# Shaping an antibody against a Zoogloeaceae (2Fe-2S)-binding protein

One aspartate, near the end of a helix in the (2Fe-2S)-binding protein from Zoogloeaceae, drew polar contacts from both the heavy chain (HC) and the light chain (LC) of a designed antibody Fv.

Target sequence: MPTINVIEHNGIAHQLSADVGQSVMQAVTFAGISSMSADCGGACACATCHAYLDEAWMDRFPPVQETEDAMLDIVPERRPNSRLSCQLVLTEGMDGLTLHLPAAQF

Starting design: VH: QVQLVQSGAEVKKPGASVKVSCKASGYTFTDHSMHWVRQAPGQGLEWMGNIAPVVGIANYAEKFKNRVTMTRDTSISTAYMELSRLRSDDTAVYYCARKAHVRALAYWGQGTLVTVSS VL: DIVMTQSPLSLPVTPGEPASISCRSSQNLDYGSYPPYIEWYLQKPGQSPQLLIYKTSNLYSGVPDRFSGSGSGTDFTLKISRVEAEDVGVYYCFQTSQKPYTFGQGTKVEIK

Here is the predicted structure of the unmutated complex.
Amino acid sequence: MPTINVIEHNGIAHQLSADVGQSVMQAVTFAGISSMSADCGGACACATCHAYLDEAWMDRFPPVQETEDAMLDIVPERRPNSRLSCQLVLTEGMDGLTLHLPAAQF
Amino acid sequence: QVQLVQSGAEVKKPGASVKVSCKASGYTFTDHSMHWVRQAPGQGLEWMGNIAPVVGIANYAEKFKNRVTMTRDTSISTAYMELSRLRSDDTAVYYCARKAHVRALAYWGQGTLVTVSS
Amino acid sequence: DIVMTQSPLSLPVTPGEPASISCRSSQNLDYGSYPPYIEWYLQKPGQSPQLLIYKTSNLYSGVPDRFSGSGSGTDFTLKISRVEAEDVGVYYCFQTSQKPYTFGQGTKVEIK
């Protein structure tokens, strides 16, 4: 079970135990972190699972696909490290994965 | 082959609205962001906004935010840009453009001239 | 808004000679180790814009290798190693690092 680090916009840090095969969105939502609403349930259709992936981890996931890119173009503050956390599937060796949540103002 | 075919030229009076269409073919319409860019005669390019067709949510440049509406009809693979309360300085060629895999606007429509004159 | 300022605005060239176009942003566009999201477009007379360069320095498919891009921070450059007659038109830089996305004002390249 990888342990992941989730840092809210206000700087509050959470350390979560997550399951291989879960999405990051699922792990954050199951932990009850309310700043991620995930209104679409992970269908890559609402952009409410927007997160900033720590730079060290960008190469550990598949590249942003076209549909994810189109959704990221409509989020309030897209950065080069923006991802939809529903598209980030946990695998073995991801202990210490770190991401930052946006202000969630959508 | 990716193609973006826009509706024909329009002549409008100040205060009217115009709705430009952009019909897409050769790709899965909902997989790619659609952008709108305009160019006044003899002037440079100006980004107006974009739409994510899978959800129909648009994002607008602040300059146009209260006058522009970007929509789409996924059943006919068509994006639309409507500009209201037209002024003479809205006379321009309006382009639709699609991002490619490289996160850049690789595919452009032929442009639609909108002329606003009294 | 990020203002993109091109220099020069008019660039008369002799075929076979190099050309260089500068684009300066009003804000630093670096973000960690990521390349800045700077694109270059050519609009030939009577045509829609066409993509040349993306992510500062990457040549788009089908674009001749006499074109190259470089830069970081606030300063970006498009170079043409040997200008050909087909290269005439207006060149635009474009940033997509921060909304609203903004173009430079254009550089008209023409044969002198």

All structures and effects on binding were computed, not measured. Numbering runs sequentially along each chain, and residues without HC or LC belong to the target.

That aspartate, Asp73, shared its helix with acidic Glu66 and Asp69 and nonpolar Ala70, Met71 and Ile74. The HC covered this helix, while the LC also reached Glu55 and the loop around Pro80. Each round modified the reference, meaning the best design so far.

## Round 1: HC 33

With arginine in place of HC Ser33, expected binding was far weaker than the starting design's. The CDR-H1 serine had rested against Ala70 and hydrogen-bonded to Asp73. The variant could not be placed reliably, perhaps because arginine, despite its complementary charge, needed too much room.

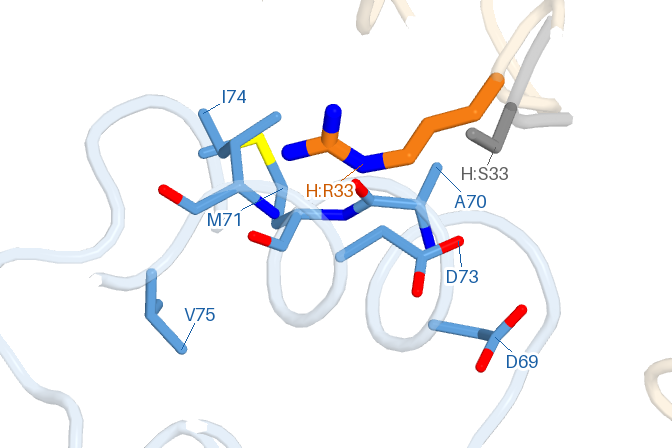
Arginine (orange) in place of HC Ser33 (gray), overlaid on the earlier pose, with target Asp69 to Val75 in blue. The close-ups each come from a single predicted structure, whose polar contacts are dashed; the text goes by what most predictions agree on, which may be fewer bonds.

## Round 2: HC 57 and LC 32

Consider threonine in place of HC Ile57 and tyrosine in place of LC Gly32, which greatly worsened predicted binding. The isoleucine had lain against Ile74 and Phe106, while the glycine grazed Glu55. No dependable pose emerged, leaving lost nonpolar contact and a crowded CDR-L1 both plausible.

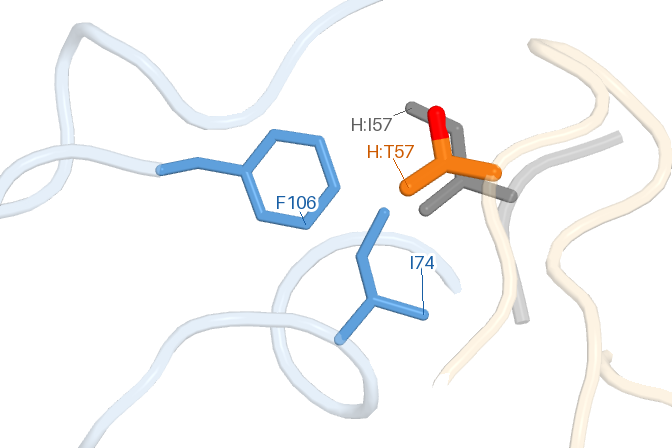
Threonine in place of HC Ile57, beside target Ile74 and Phe106.

## Round 3: HC 52 and 54

Leucine in place of HC Ala52 and alanine in place of HC Val54 gave a flat computed outcome, so the reference stayed. Within CDR-H2, leucine reached beyond Ile74 to Ala70 and Met71, while the valine's faint Met71 contact vanished. Losses elsewhere, including HC Asp31's hydrogen bond to Thr67, may have offset the gain.

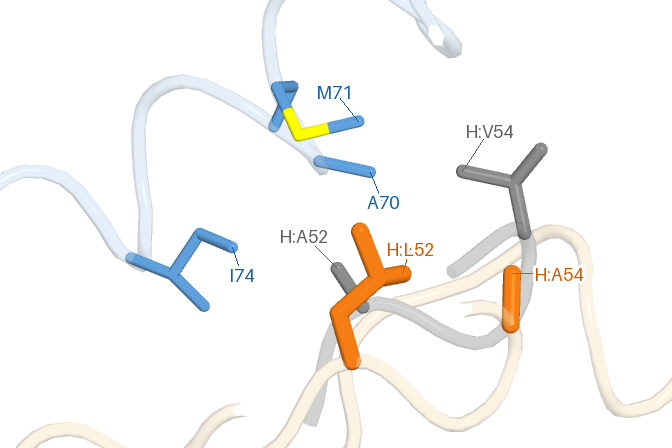
Leucine in place of HC Ala52 and alanine in place of HC Val54, with target Ala70, Met71 and Ile74.

## Round 4: LC 34 and 99

Given proline in place of LC Tyr34 and arginine in place of LC Lys99, the predicted hold was about the same, and neither was kept. Proline retained Met58 but gave up Glu55, Pro80 and Asn81. In CDR-L3, arginine preserved lysine's hydrogen bonds to the Asp73 and Val75 backbone and also reached that of Leu72, possibly compensating.

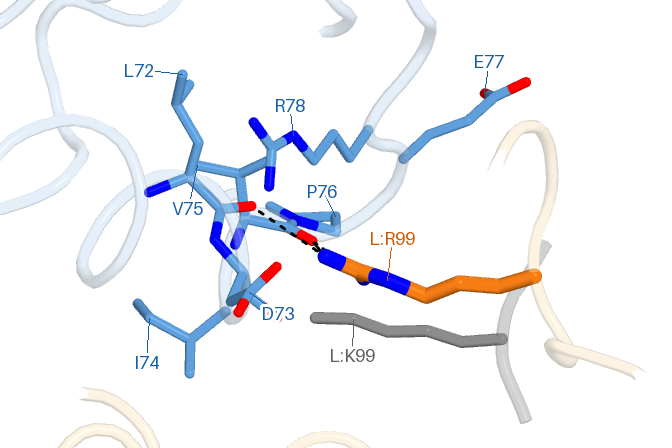
Arginine in place of LC Lys99, along target Leu72 to Arg78.

## Round 5: HC 55

For asparagine in place of HC Val55, expected binding was far stronger, making this the new reference. The CDR-H2 valine had leaned on Ala45 and Met71. Asparagine kept Met71 and hydrogen-bonded to the Ala45 backbone, which valine's hydrocarbon side chain cannot do. That bond probably outweighed losses elsewhere, including HC Lys99's salt bridge to Asp69.

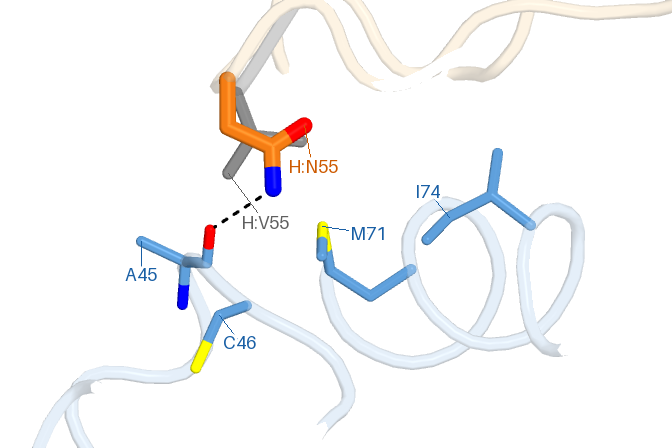
Asparagine in place of HC Val55, near target Ala45, Cys46 and Met71.

## Round 6: HC 59 and LC 34

Take serine in place of HC Asn59 and phenylalanine in place of LC Tyr34, which improved predicted binding and were both carried forward. Serine still touched Ile74 but lost asparagine's hydrogen bond to its backbone. Phenylalanine, lacking only the hydroxyl, met Glu55, Pro80 and Asn81 as before. The contacts did not explain the gain, and neither change could be credited alone.

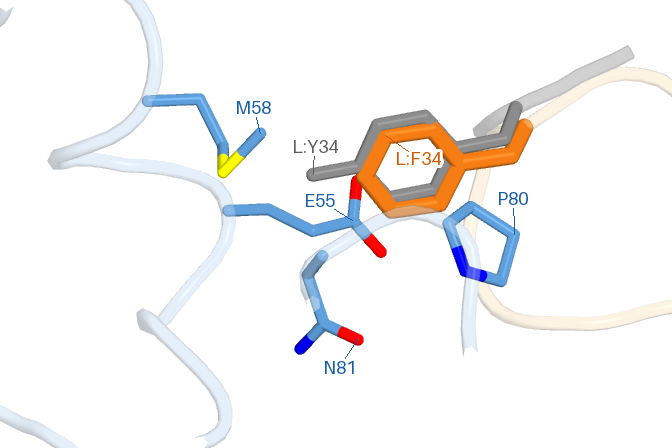
Phenylalanine in place of LC Tyr34, with target Glu55, Met58, Pro80 and Asn81.

## Round 7: HC 31 and LC 34

Leucine in place of HC Asp31 and tyrosine in place of LC Phe34 were computed against the reference, and the outcome was negative for binding. Leucine lost the hydrogen bond to Thr67 and merely brushed the helix, while tyrosine kept the ring's partners. The missing bond, the restored hydroxyl or both may have mattered.

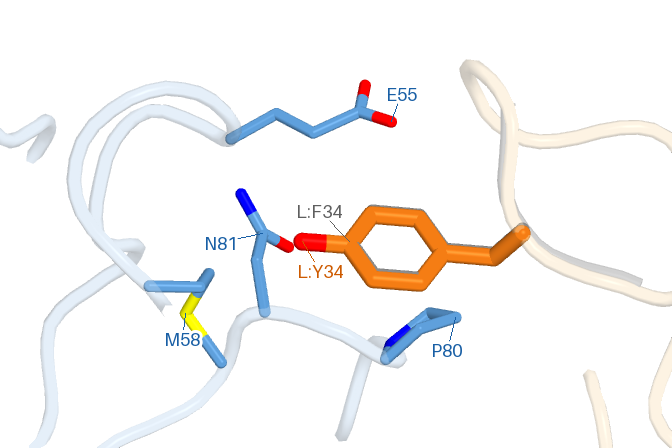
Tyrosine in place of LC Phe34, with target Glu55, Met58, Pro80 and Asn81.

## Round 8: HC 57

With valine in place of HC Ile57, the modelled grip held steady, and the reference stood. Both branched side chains touched Ile74, suggesting that isoleucine's extra carbon added little.

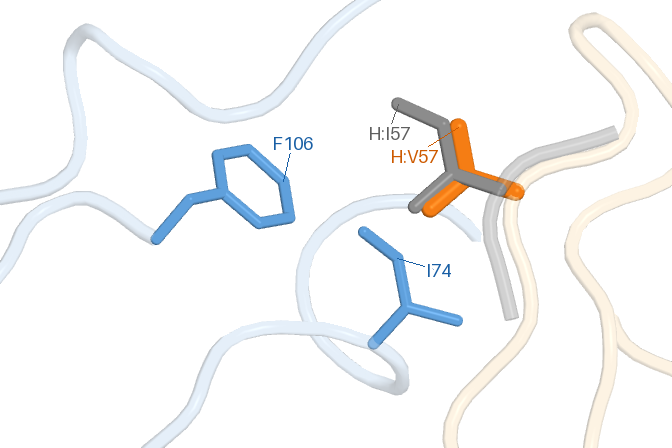
Valine in place of HC Ile57, beside target Ile74 and Phe106.

## Round 9: LC 33

For asparagine in place of LC Ser33, expected binding was on par with the reference's, so serine stayed. Both hydrogen-bonded to Glu55 through backbone and side chain. Asparagine also nestled against that glutamate, with no evident benefit.

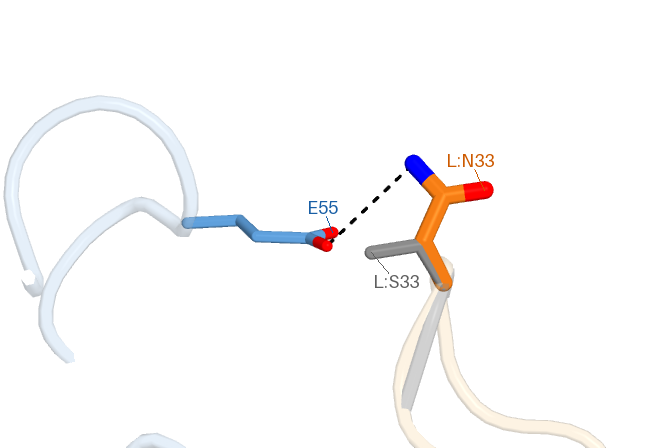
Asparagine in place of LC Ser33, next to target Glu55.

## Round 10: LC 99

Consider isoleucine in place of LC Lys99, which worsened predicted binding. Isoleucine settled against Pro76 and bonded to it backbone to backbone, but lysine's hydrogen bonds to the Asp73 and Val75 backbone disappeared. Those carbonyls seemed to favor a side-chain donor, which arginine had also supplied.

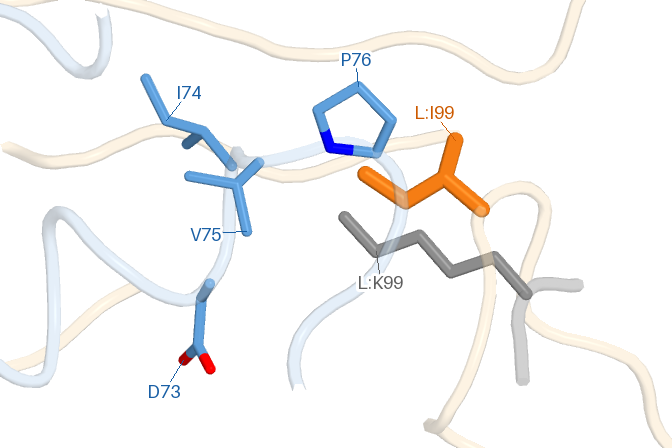
Isoleucine in place of LC Lys99, along target Asp73 to Pro76.

## Round 11: HC 103

Lysine in place of HC Arg103 gave a positive computed outcome for binding and entered the reference. The CDR-H3 arginine had formed a salt bridge with Asp69 but sat near the like-charged Arg78. Lysine made no lasting contact, while HC His101 gained Val64 and HC Ala52 gained Met71. Eased repulsion and better-seated neighbors may have been worth more than the bridge.

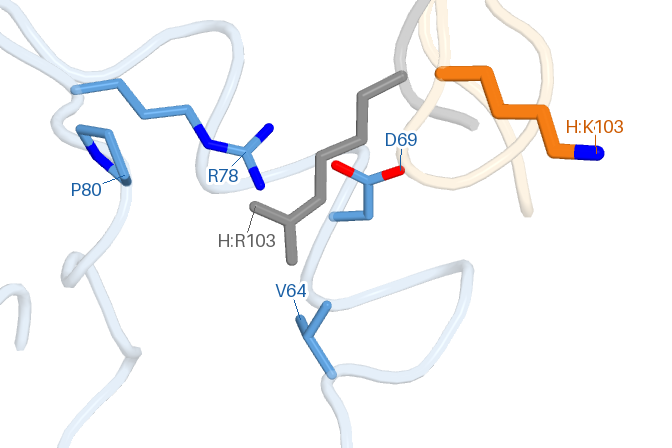
Lysine in place of HC Arg103, with target Val64, Asp69 and Arg78.

## Round 12: LC 33 and 34

Given asparagine in place of LC Ser33 and lysine in place of LC Phe34, the predicted hold loosened sharply. Asparagine only skimmed Glu55, without serine's hydrogen bonds, and lysine kept Pro80 but lost Glu55 and Asn81. Because asparagine alone had been neutral in an earlier reference, lysine was the likelier cause, despite the nearby acid.

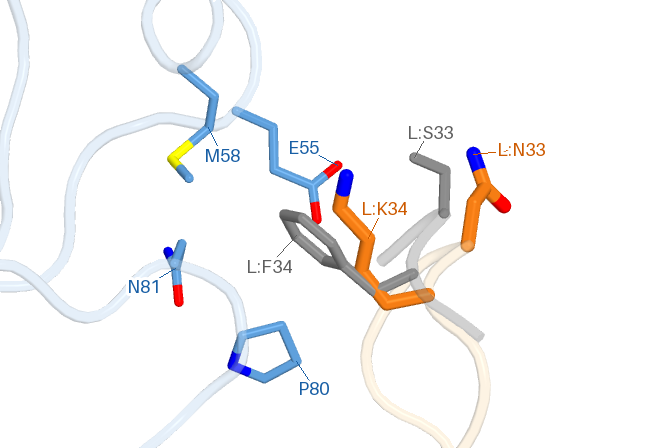
Asparagine in place of LC Ser33 and lysine in place of LC Phe34, with target Glu55, Pro80 and Asn81.

## Round 13: HC 31 and LC 97

For serine in place of HC Asp31 and aspartate in place of LC Ser97, expected binding was weaker than the reference's. The new serine lost the Thr67 hydrogen bond and only grazed Glu66, while LC position 97 stayed at the fringe near Arg78. As in round 7, a second change obscured what losing HC Asp31 had cost.

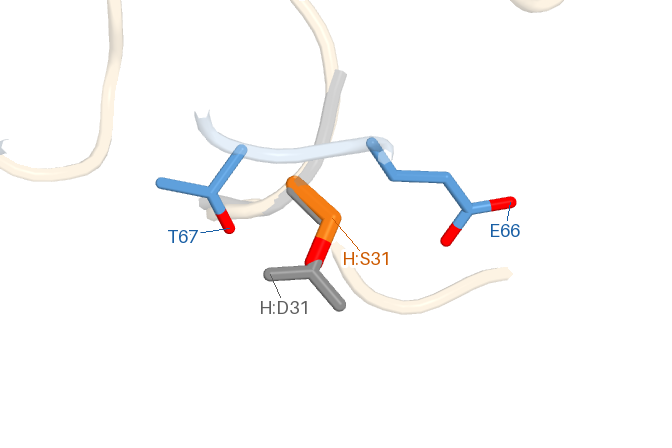
Serine in place of HC Asp31, beside target Glu66 and Thr67.

## Round 14: HC 55 and LC 31

Take glycine in place of HC Asn55 and asparagine in place of LC Tyr31, which greatly worsened modelled binding. Glycine surrendered Met71 and the bond to the Ala45 backbone. The LC asparagine kept Pro80 but lost the tyrosine's contacts with Arg79 and Asn81. Both smaller residues left target surface uncovered, and either could have driven the decline.

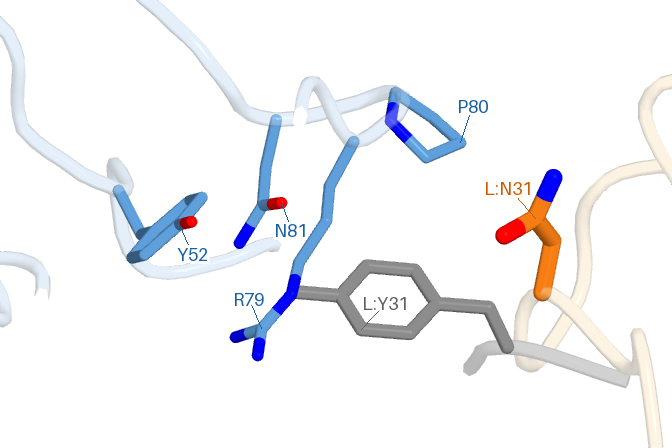
Asparagine in place of LC Tyr31, with target Tyr52, Arg79, Pro80 and Asn81.

## Round 15: HC 99

Arginine in place of HC Lys99 gave a negative computed outcome for binding. The CDR-H3 lysine had bridged Asp69 and Asp73, whereas arginine paired only with Asp73 and remained near Arg78. Lysine's compact charged tip apparently fitted better between the acids.

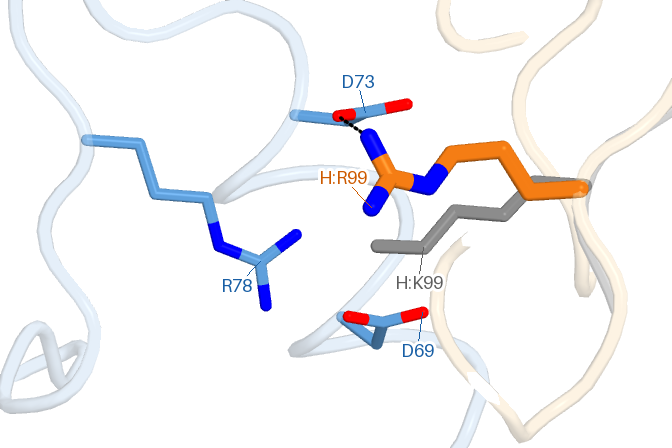
Arginine in place of HC Lys99, with target Asp69, Asp73 and Arg78.

## Round 16: LC 34

With methionine in place of LC Phe34, the predicted hold loosened greatly. Methionine still met Glu55, Pro80 and Asn81, and although HC Ala52 lost Met71, the contacts hardly explained so large a drop. A rigid ring may have suited this spot better than a flexible chain, consistent with the tyrosine, proline and lysine variants.

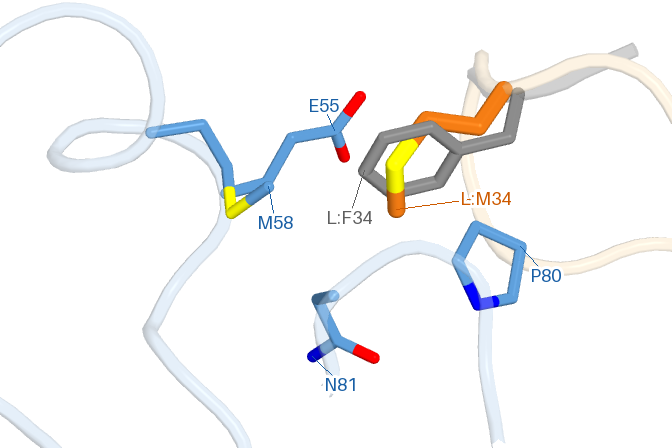
Methionine in place of LC Phe34, with target Glu55, Met58, Pro80 and Asn81.

## What the predictions favored

The best design came from round 11, with a confidently modelled interface and far better predicted binding than the start. It carried asparagine in place of HC Val55, serine in place of HC Asn59, lysine in place of HC Arg103 and phenylalanine in place of LC Tyr34.

Final design: VH: QVQLVQSGAEVKKPGASVKVSCKASGYTFTDHSMHWVRQAPGQGLEWMGNIAPVNGIASYAEKFKNRVTMTRDTSISTAYMELSRLRSDDTAVYYCARKAHVKALAYWGQGTLVTVSS VL: DIVMTQSPLSLPVTPGEPASISCRSSQNLDYGSFPPYIEWYLQKPGQSPQLLIYKTSNLYSGVPDRFSGSGSGTDFTLKISRVEAEDVGVYYCFQTSQKPYTFGQGTKVEIK

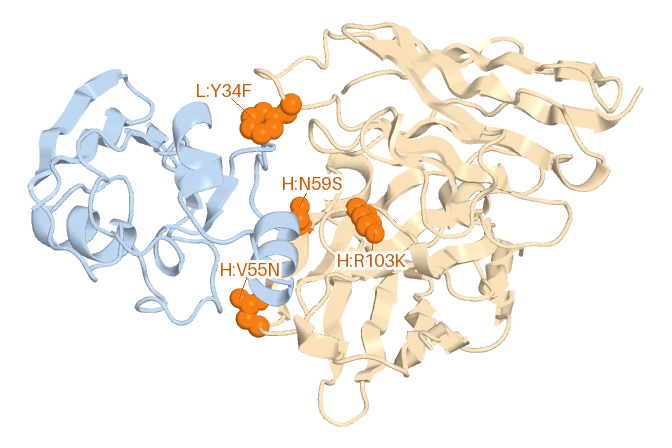
The final complex, with the target pale blue, the binder pale orange and side chains that differ from the start as orange spheres.

Along the acidic helix, the predictions favored well-fitted polar groups: a small residue at HC 33, lysine at HC 99 between Asp69 and Asp73 and, less certainly, aspartate at HC 31 beside Thr67. They also favored donors to the target's backbone, namely asparagine at HC 55 for Ala45 and a long basic side chain at LC 99 for Asp73 and Val75. Ile74 accepted either isoleucine or valine at HC 57, while the Pro80 loop was best served by phenylalanine at LC 34 and probably tyrosine at LC 31.

The choices to avoid, by these predictions, were arginine at HC 33, 99 or 103, a nonpolar residue such as isoleucine at LC 99, and long flexible side chains at LC 34.